# Side-chain substitutions in a minibinder for a DUF3142 protein

The target is a DUF3142 domain-containing protein from Pseudomonas.

Target sequence: MLGLLAGCQPDPATPLDQQLYVWQRQWRPAHEQALAESRADFSTLRVLALQAQPGAGGSRALVDLPRLEADGRPLIAVVRLDGQLPALDLEGARVQIGQMLTDWQAAGVKLTGLEIDHDSASARLSGYTDFLLKLRGQLPSGLKLSITA

Starting binder sequence: MRLDIPRLVRILVDLARKLGRVRVAFYGNGEDDDVVAHLAFRDPEDGEFELTIMDRSGIVFERRVNREELERILEEFLRRR

Here is the predicted structure of the unmutated complex.
Amino acid sequence: MLGLLAGCQPDPATPLDQQLYVWQRQWRPAHEQALAESRADFSTLRVLALQAQPGAGGSRALVDLPRLEADGRPLIAVVRLDGQLPALDLEGARVQIGQMLTDWQAAGVKLTGLEIDHDSASARLSGYTDFLLKLRGQLPSGLKLSITA
Amino acid sequence: MRLDIPRLVRILVDLARKLGRVRVAFYGNGEDDDVVAHLAFRDPEDGEFELTIMDRSGIVFERRVNREELERILEEFLRRR
């Protein structure tokens, strides 16, 4: 038995894995019903946690952490980088990511991963690679770091 | 196939109505594993949405759709080989 692991199967007989992004910067009471409704059809939640913008630095999404903790699905925090990388304070973003992770852990929220979402051509710059390497070094070894193309 | 497209569309529309927009990633289909569908209300009327579909090459579909079109488009994109 070589190379075949549970949950890792080829197409087209393999079911698709649907994951839901909760993309709002501010959670509202409607999120309770949305999480409940989504449970049967989405295996994983990807939750906007932090957004960095040119000139404004980073800002935290207003997430209902107790509700998120109670949900219990695998959870990935998403950091969105808007605009061109030279205009972003990437060092500040790394600091805020660290603070966000600490706050979420203190609230009992357990993450399986962190995702960086940056869809600009500037993602090919060495500055982005440097940012990702430094970020990886400050994250717990068990926390997966991924990027969105 | 395990995907029930009409059910998925119903859930996505309900979530978009509650939250204003929905983004979903689909995994497990070879080179296009990271297909992302973005649904957002275009206006307050029921039944029409801005749909954006992206894969590794970038945006491959972007236009306003009604629910029937959404169902057909998602079926086409999620069932390709």

All structures and binding outcomes described here are computed predictions, not measurements.

## Variant 1

Changing binder Ile11 to Ala and Asp32 to Gly leaves the ranking about level with the starting design, which remains the current lead. In the first helix, Ile11 only grazes target Glu37, Asp41 and Phe42, and alanine still rests against Asp41. Binder loop position 32 has no lasting target contact either way, so little appears to be lost.

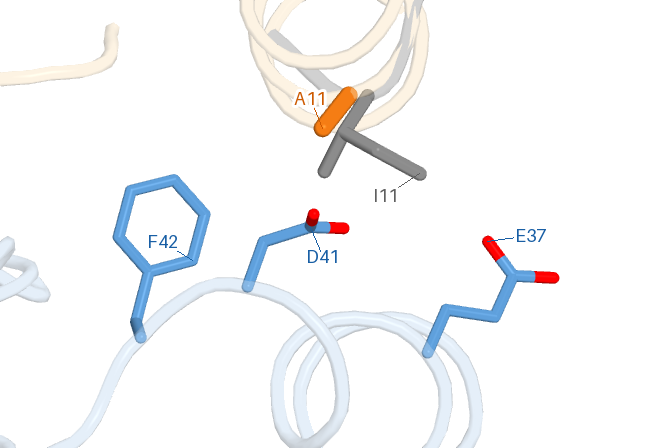
Binder Ile11 to Ala, with the old side chain gray, the new one orange, and target Glu37, Asp41 and Phe42 blue. These views use one predicted model apiece and draw its polar contacts as dashes; the text goes by what most predictions agree on, which may be fewer bonds.

## Variant 2

With Leu8 to Ser, Arg21 to Gly, Arg23 to Lys and Asn29 to Ser, the binder ranks worse. Its Ser8 trades nonpolar contact with target Phe42 for a hydrogen bond to target Gln18. On the binder's first strand, Gly21 gives up target Trp23, and Lys23 lacks the salt bridge to target Asp117. Any of these losses may contribute.

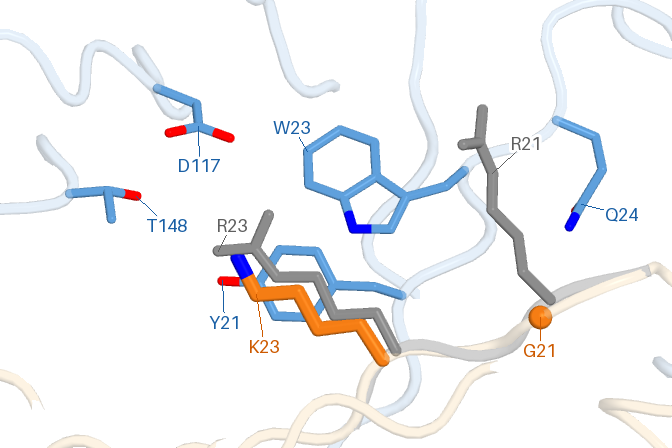
Binder Arg23 to Lys and Arg21 to Gly, with target Tyr21, Trp23, Gln24 and Asp117.

## Variant 3

The binder substitutions Leu3 to Ile, Leu15 to Phe, Arg23 to Asn and Gly28 to Leu rank far worse. Asparagine keeps the backbone pairing with target Tyr21 but loses target Trp23 and Asp117. Phenylalanine reaches more of the target helix, yet binder Lys18 and Leu19 both lose target Ala34, suggesting that the ring displaces its neighbours.

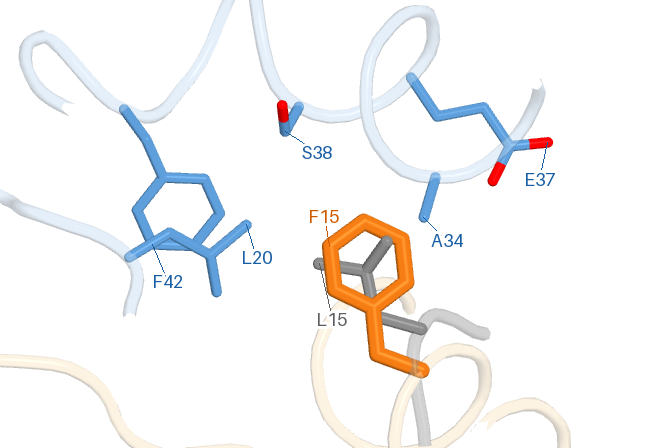
Binder Leu15 to Phe among target Leu20, Ala34, Glu37 and Ser38.

## Variant 4

A binder carrying Ile11 to His and Ala25 to Asn ranks far worse. It cannot be placed reliably on the target, so its contacts are unknown. In the current lead, binder Ala25 pairs its backbone with target Gln19, and a larger side chain may fit poorly there, though the histidine could also be responsible.

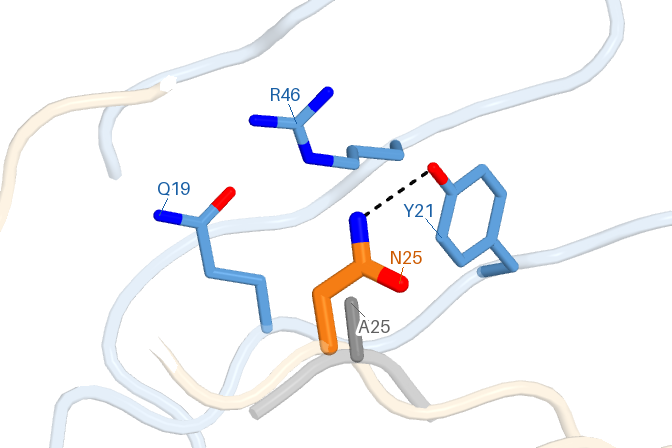
Binder Ala25 to Asn, with target Gln19, Tyr21 and Arg46.

## Variant 5

Together, binder Arg21 to Met and Tyr27 to Lys rank better, and this variant becomes the current lead. Methionine preserves the contacts with target Trp23 and Gln24, and its nonpolar chain plausibly suits the indole ring. Lysine adds packing against target Asp17, but replaces a hydrogen bond to target Arg46 with a nearby like charge. Binder Arg23 also loses its salt bridge, so the contacts do not readily explain the gain.

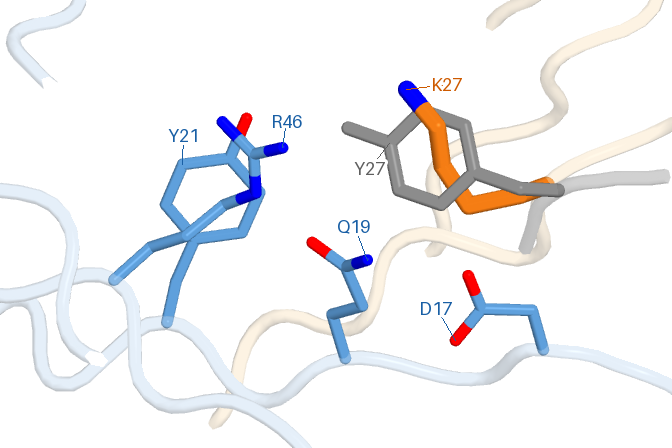
Binder Tyr27 to Lys beside target Asp17, Gln19 and Arg46.

## Variant 6

The ranking hardly moves with binder Asn29 to Pro and Phe61 to Val, and neither is kept. The loop at position 29 gives up only a glancing contact with target Thr14, while position 61, in the binder's fourth strand, has no steady target partner before or after.

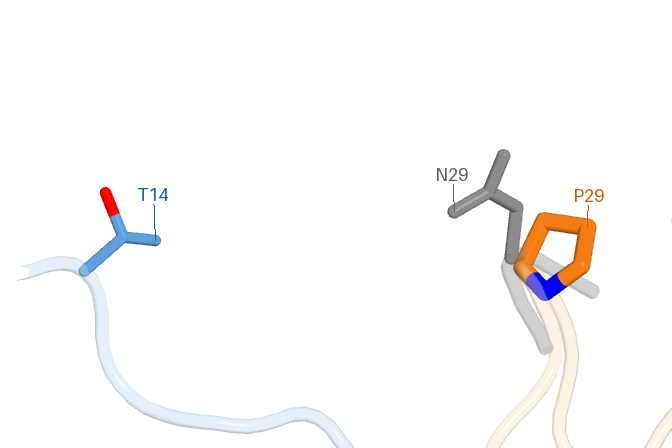
Binder Asn29 to Pro, with target Thr14.

## Variant 7

Combining Arg7 to Ser, Leu19 to Phe, Arg23 to Gln and Val24 to Thr makes the binder rank far worse. No dependable arrangement of the complex emerges. The replaced residues supply a salt bridge to target Asp41 and packing against target His31, Trp23 and Phe42, among others, so several supports may weaken at once.

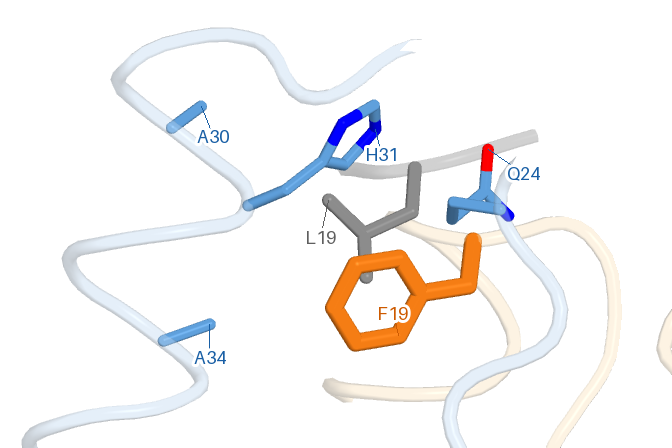
Binder Leu19 to Phe, with target Gln24, Ala30, His31 and Ala34.

## Variant 8

Binder Met1 to Leu, Leu19 to Phe, Met21 to His and Arg23 to Ala rank far worse as a group. Phenylalanine exchanges target Ala30 and Ala34 for Val22 and Leu35, and neighbouring binder Lys18 loses its salt bridge to target Glu37, as though the ring reseats the helix. Histidine drops the hydrogen bond to target Gln24, and alanine cannot reach target Trp23.

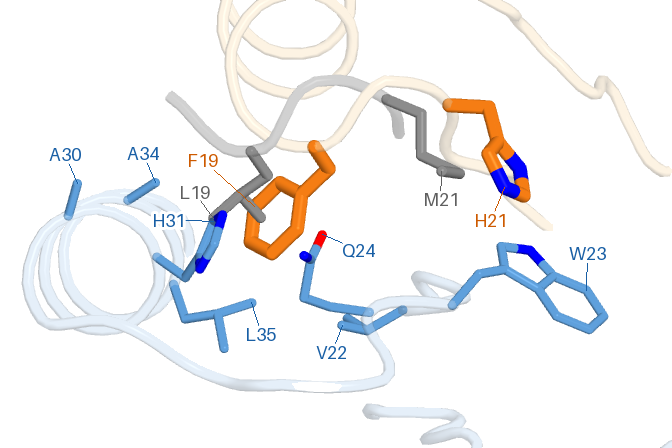
Binder Leu19 to Phe and Met21 to His, with target Val22, Trp23, Gln24, His31 and Leu35.

## Variant 9

With Lys27 to Val, Asn29 to Pro, Pro44 to Leu and Arg81 to Gln, the binder ranks better, and all four enter the current lead. Valine, well suited to strands, keeps the backbone bond to target Asp17 while removing the positive charge beside target Arg46, a plausible source of the gain. Binder Pro29 now lies against target Thr14, binder Gln81 meets target Leu16, and binder Arg23 regains target Asp117, so the credit cannot be assigned.

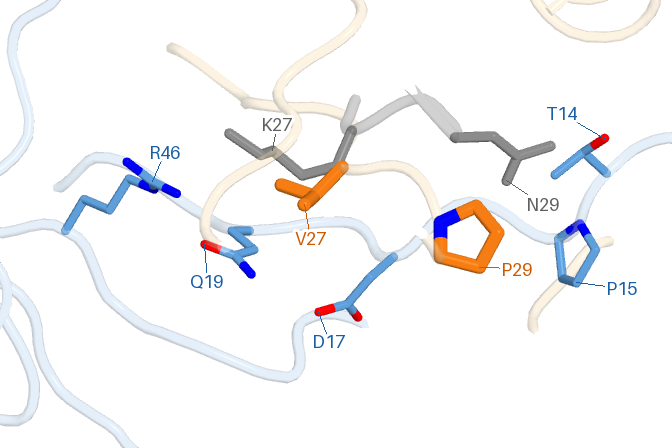
Binder Lys27 to Val and Asn29 to Pro, with target Thr14, Asp17, Gln19 and Arg46.

## Variant 10

Substituting binder Arg23 to Gln, Ala25 to Glu, Val27 to Ala and Asp33 to Lys gives a far worse ranking. Glutamate gains a salt bridge to target Arg46, but the charge reversal at binder position 33 removes an existing bridge to that same residue. Glutamine forfeits the pairing with target Asp117, and alanine no longer covers target Gln19. The losses apparently outweigh the new bonds.

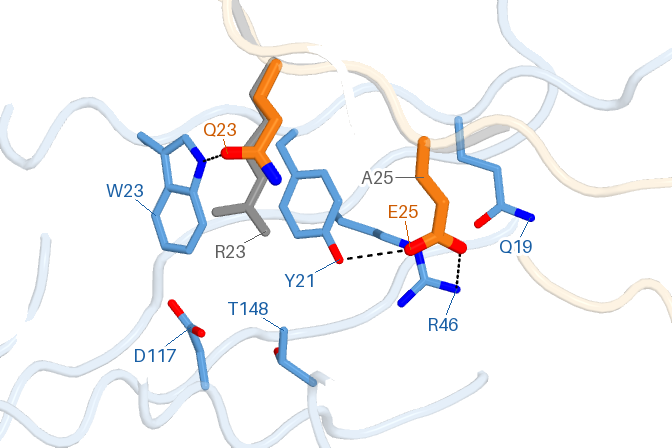
Binder Arg23 to Gln and Ala25 to Glu, with target Tyr21, Trp23, Arg46 and Asp117.

## Variant 11

The binder with Asp14 to Asn, Lys18 to Arg, Leu19 to Tyr and Met21 to Phe ranks worse. Asparagine removes a like charge near target Glu37, and arginine keeps the salt bridge there. However, both aromatic replacements lose hydrogen bonds to target Gln24, and phenylalanine leaves target Trp23. Rings may be too bulky for this junction of helix and strand.

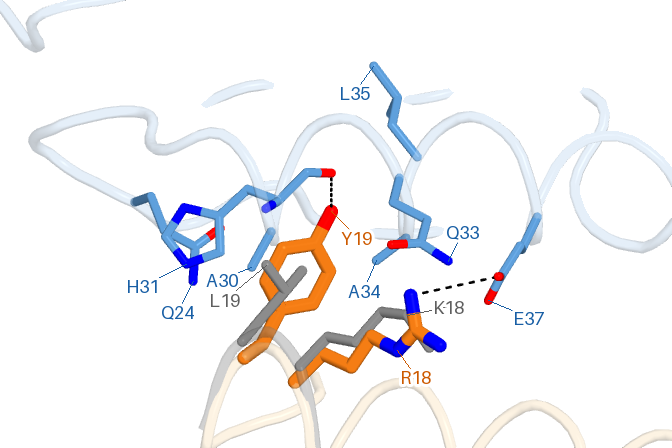
Binder Leu19 to Tyr and Lys18 to Arg, with target Gln24, His31, Ala34 and Glu37.

## Variant 12

Binder Arg7 to Lys, Leu19 to Phe, Val24 to Tyr and Ala25 to Val together rank far worse. Despite its charge, lysine does not keep the salt bridge to target Asp41, and phenylalanine again loses target Ala30 and Ala34. The enlarged strand residues touch more of the target, but binder Ile11 changes partners, suggesting that added bulk shifts the helix.

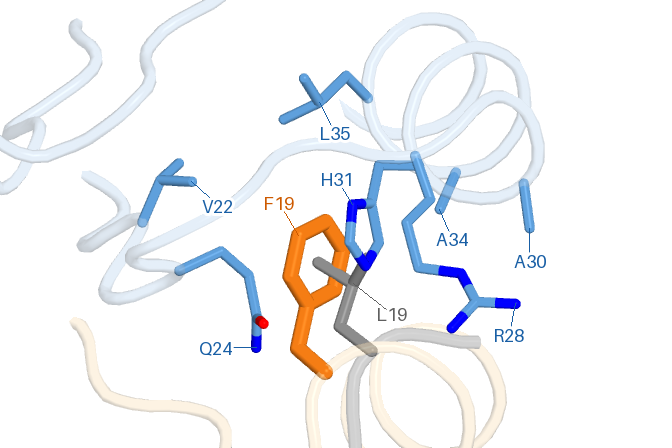
Binder Leu19 to Phe, with target Gln24, Ala30, His31 and Ala34.

## Variant 13

Introducing Arg2 to Met, Ile11 to Thr, Leu19 to Ala and Arg23 to Tyr makes the binder rank worse. Threonine adds a hydrogen bond to target Asp41, but tyrosine loses target Trp23 and Asp117. Alanine relinquishes target Gln24, Ala30 and Ala34, so it may underfill the site that leucine occupies.

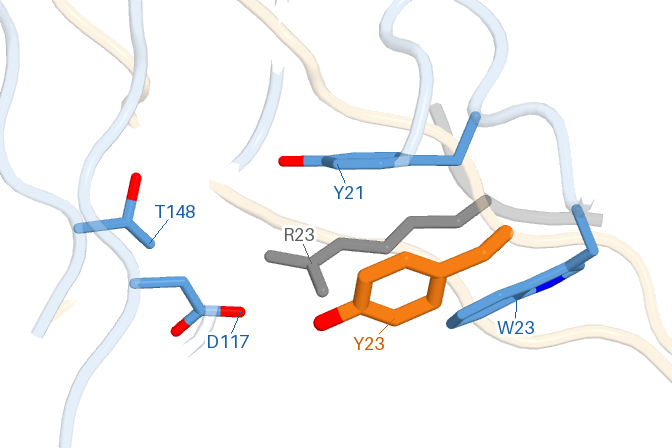
Binder Arg23 to Tyr, with target Tyr21, Trp23 and Asp117.

## Variant 14

The set of binder Arg7 to Ala, Arg23 to Phe, Val36 to Trp and His38 to Tyr ranks far worse. Salt bridges to target Asp41 and Asp117 disappear, as does the histidine's hydrogen bond to target Tyr21. The new rings only retain existing packing partners, which probably cannot repay those polar losses.

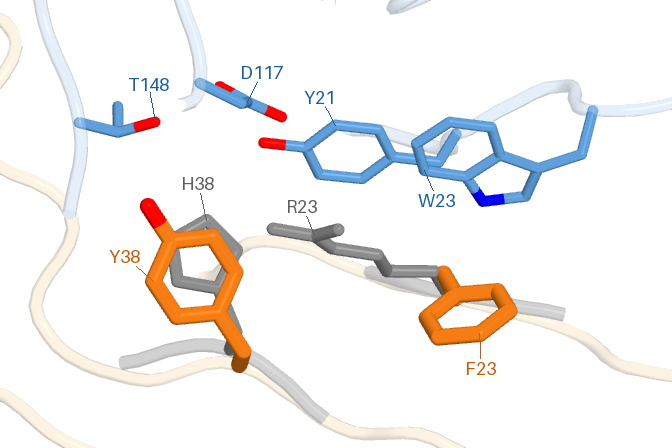
Binder Arg23 to Phe and His38 to Tyr, with target Tyr21, Trp23 and Asp117.

## Variant 15

Binder Ile11 to Ala with His38 to Arg ranks about the same, leaving the current lead in place. Alanine retains only target Asp41, while binder Leu15 picks up target Phe42, perhaps in compensation. On the binder's second strand, arginine still lies against target Tyr21 without the hydrogen bond, which therefore seems dispensable here.

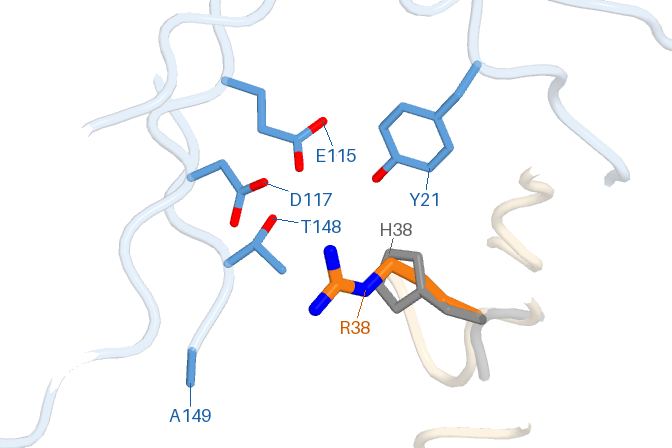
Binder His38 to Arg, with target Tyr21, Glu115 and Asp117.

## Variant 16

After Arg2 to Ser, Met21 to Arg, Arg23 to Lys and Glu50 to Phe, the binder's ranking is essentially unchanged, and none is carried forward. Its positions 21 and 23 both lose target Trp23, but this time lysine maintains the salt bridge to target Asp117, which may explain the tolerance. The other two positions make no lasting target contact.

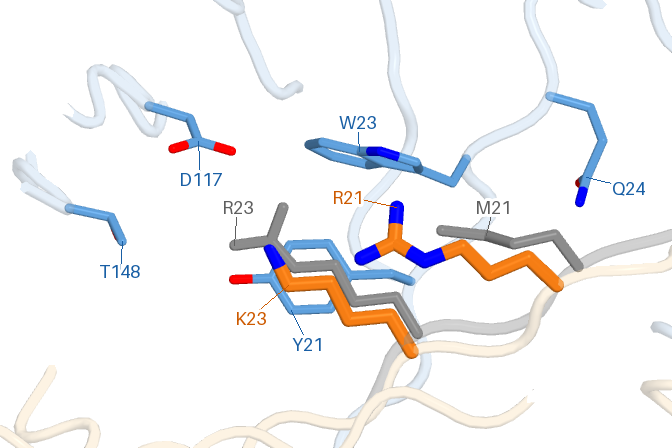
Binder Arg23 to Lys and Met21 to Arg, with target Tyr21, Trp23, Gln24 and Asp117.

## Variant 17

A binder bearing Leu19 to Ile, Val24 to Ser, Phe26 to Val and Val27 to Ala ranks far worse. Its placement is too uncertain to define contacts. The three strand residues being shortened pack against target Phe42, Leu16, Gln18 and Gln19 in the current lead, so loss of nonpolar surface is a possible cause.

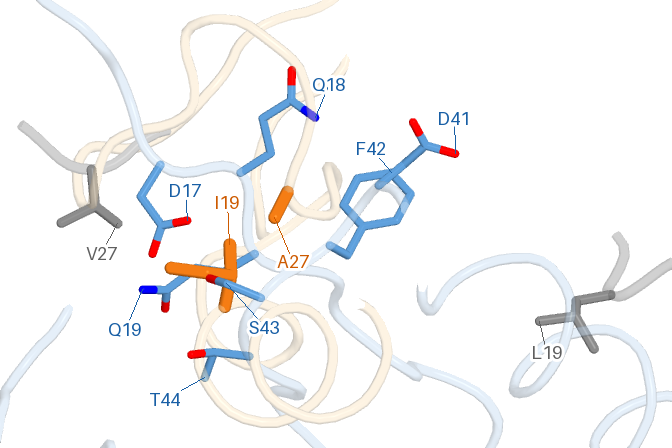
Binder Leu19 to Ile and Val27 to Ala, laid onto the earlier design's pose, with target Asp17, Gln19 and Phe42.

## Variant 18

Binder Leu3 to Val, Lys18 to Gln, Leu70 to Ala and Leu78 to Trp rank better, and all are kept. Glutamine replaces the salt bridge to target Glu37 with a hydrogen bond and adds backbone-mediated bonds to target Arg28 and Ala34. In the binder's second helix, tryptophan settles against target Leu16, which leucine only brushes. Either could help, while the other two positions have little or no target contact.

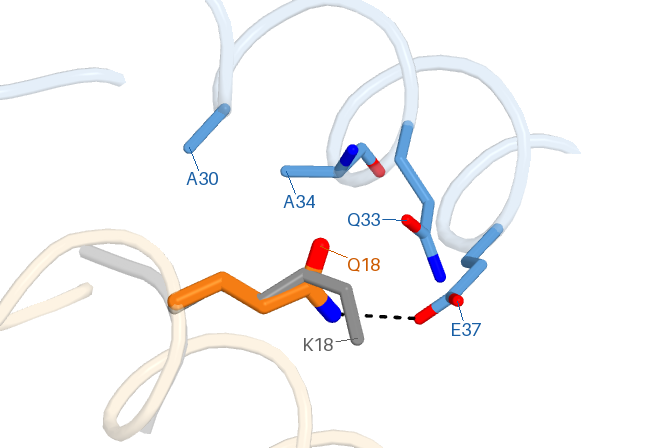
Binder Lys18 to Gln, with target Ala30, Gln33, Ala34 and Glu37.

## What the predictions favor

Variant 18 is the best design overall. It accumulates the changes of variants 5, 9 and 18, ranks far better than the start, and has a confidently predicted interface.

Final binder sequence: MRVDIPRLVRILVDLARQLGMVRVAFVGPGEDDDVVAHLAFRDLEDGEFELTIMDRSGIVFERRVNREEAERILEEFWRRQ

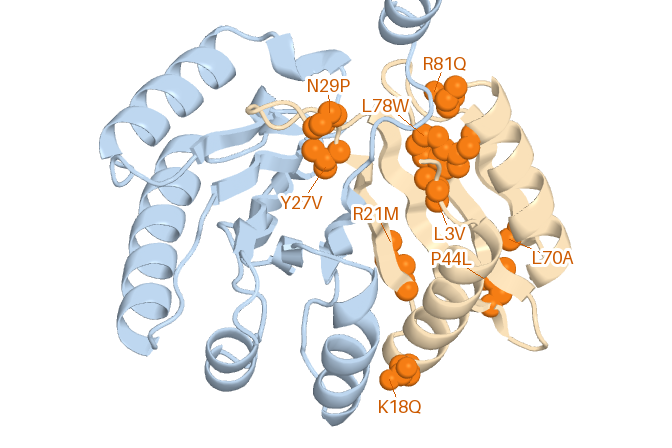
The final complex, with the target pale blue, the binder pale orange, and side chains that differ from the start as orange spheres.

The predictions favor a binder strand whose positions 23, 25 and 27 pair through the backbone with target Tyr21, Gln19 and Asp17. The preferred side chains are a long cation at 23, alanine at 25 and valine at 27, which avoids a like charge near target Arg46. Binder Leu8 and Val24 cover target Phe42, while binder Leu15 and Leu19 fit against the helix around target Ala34.

Around this core, the favored design pairs binder Arg7, Arg23 and Asp33 with target Asp41, Asp117 and Arg46, respectively. Binder Gln18, Met21 and Trp78 accompany gains, and position 11 tolerates alanine.

Because every variant combines substitutions, these preferences are inferences. The predictions argue against replacing binder Arg7 or Val24, enlarging binder Ala25, neutralizing binder position 23, or exchanging binder Leu19 for an aromatic, smaller or beta-branched residue.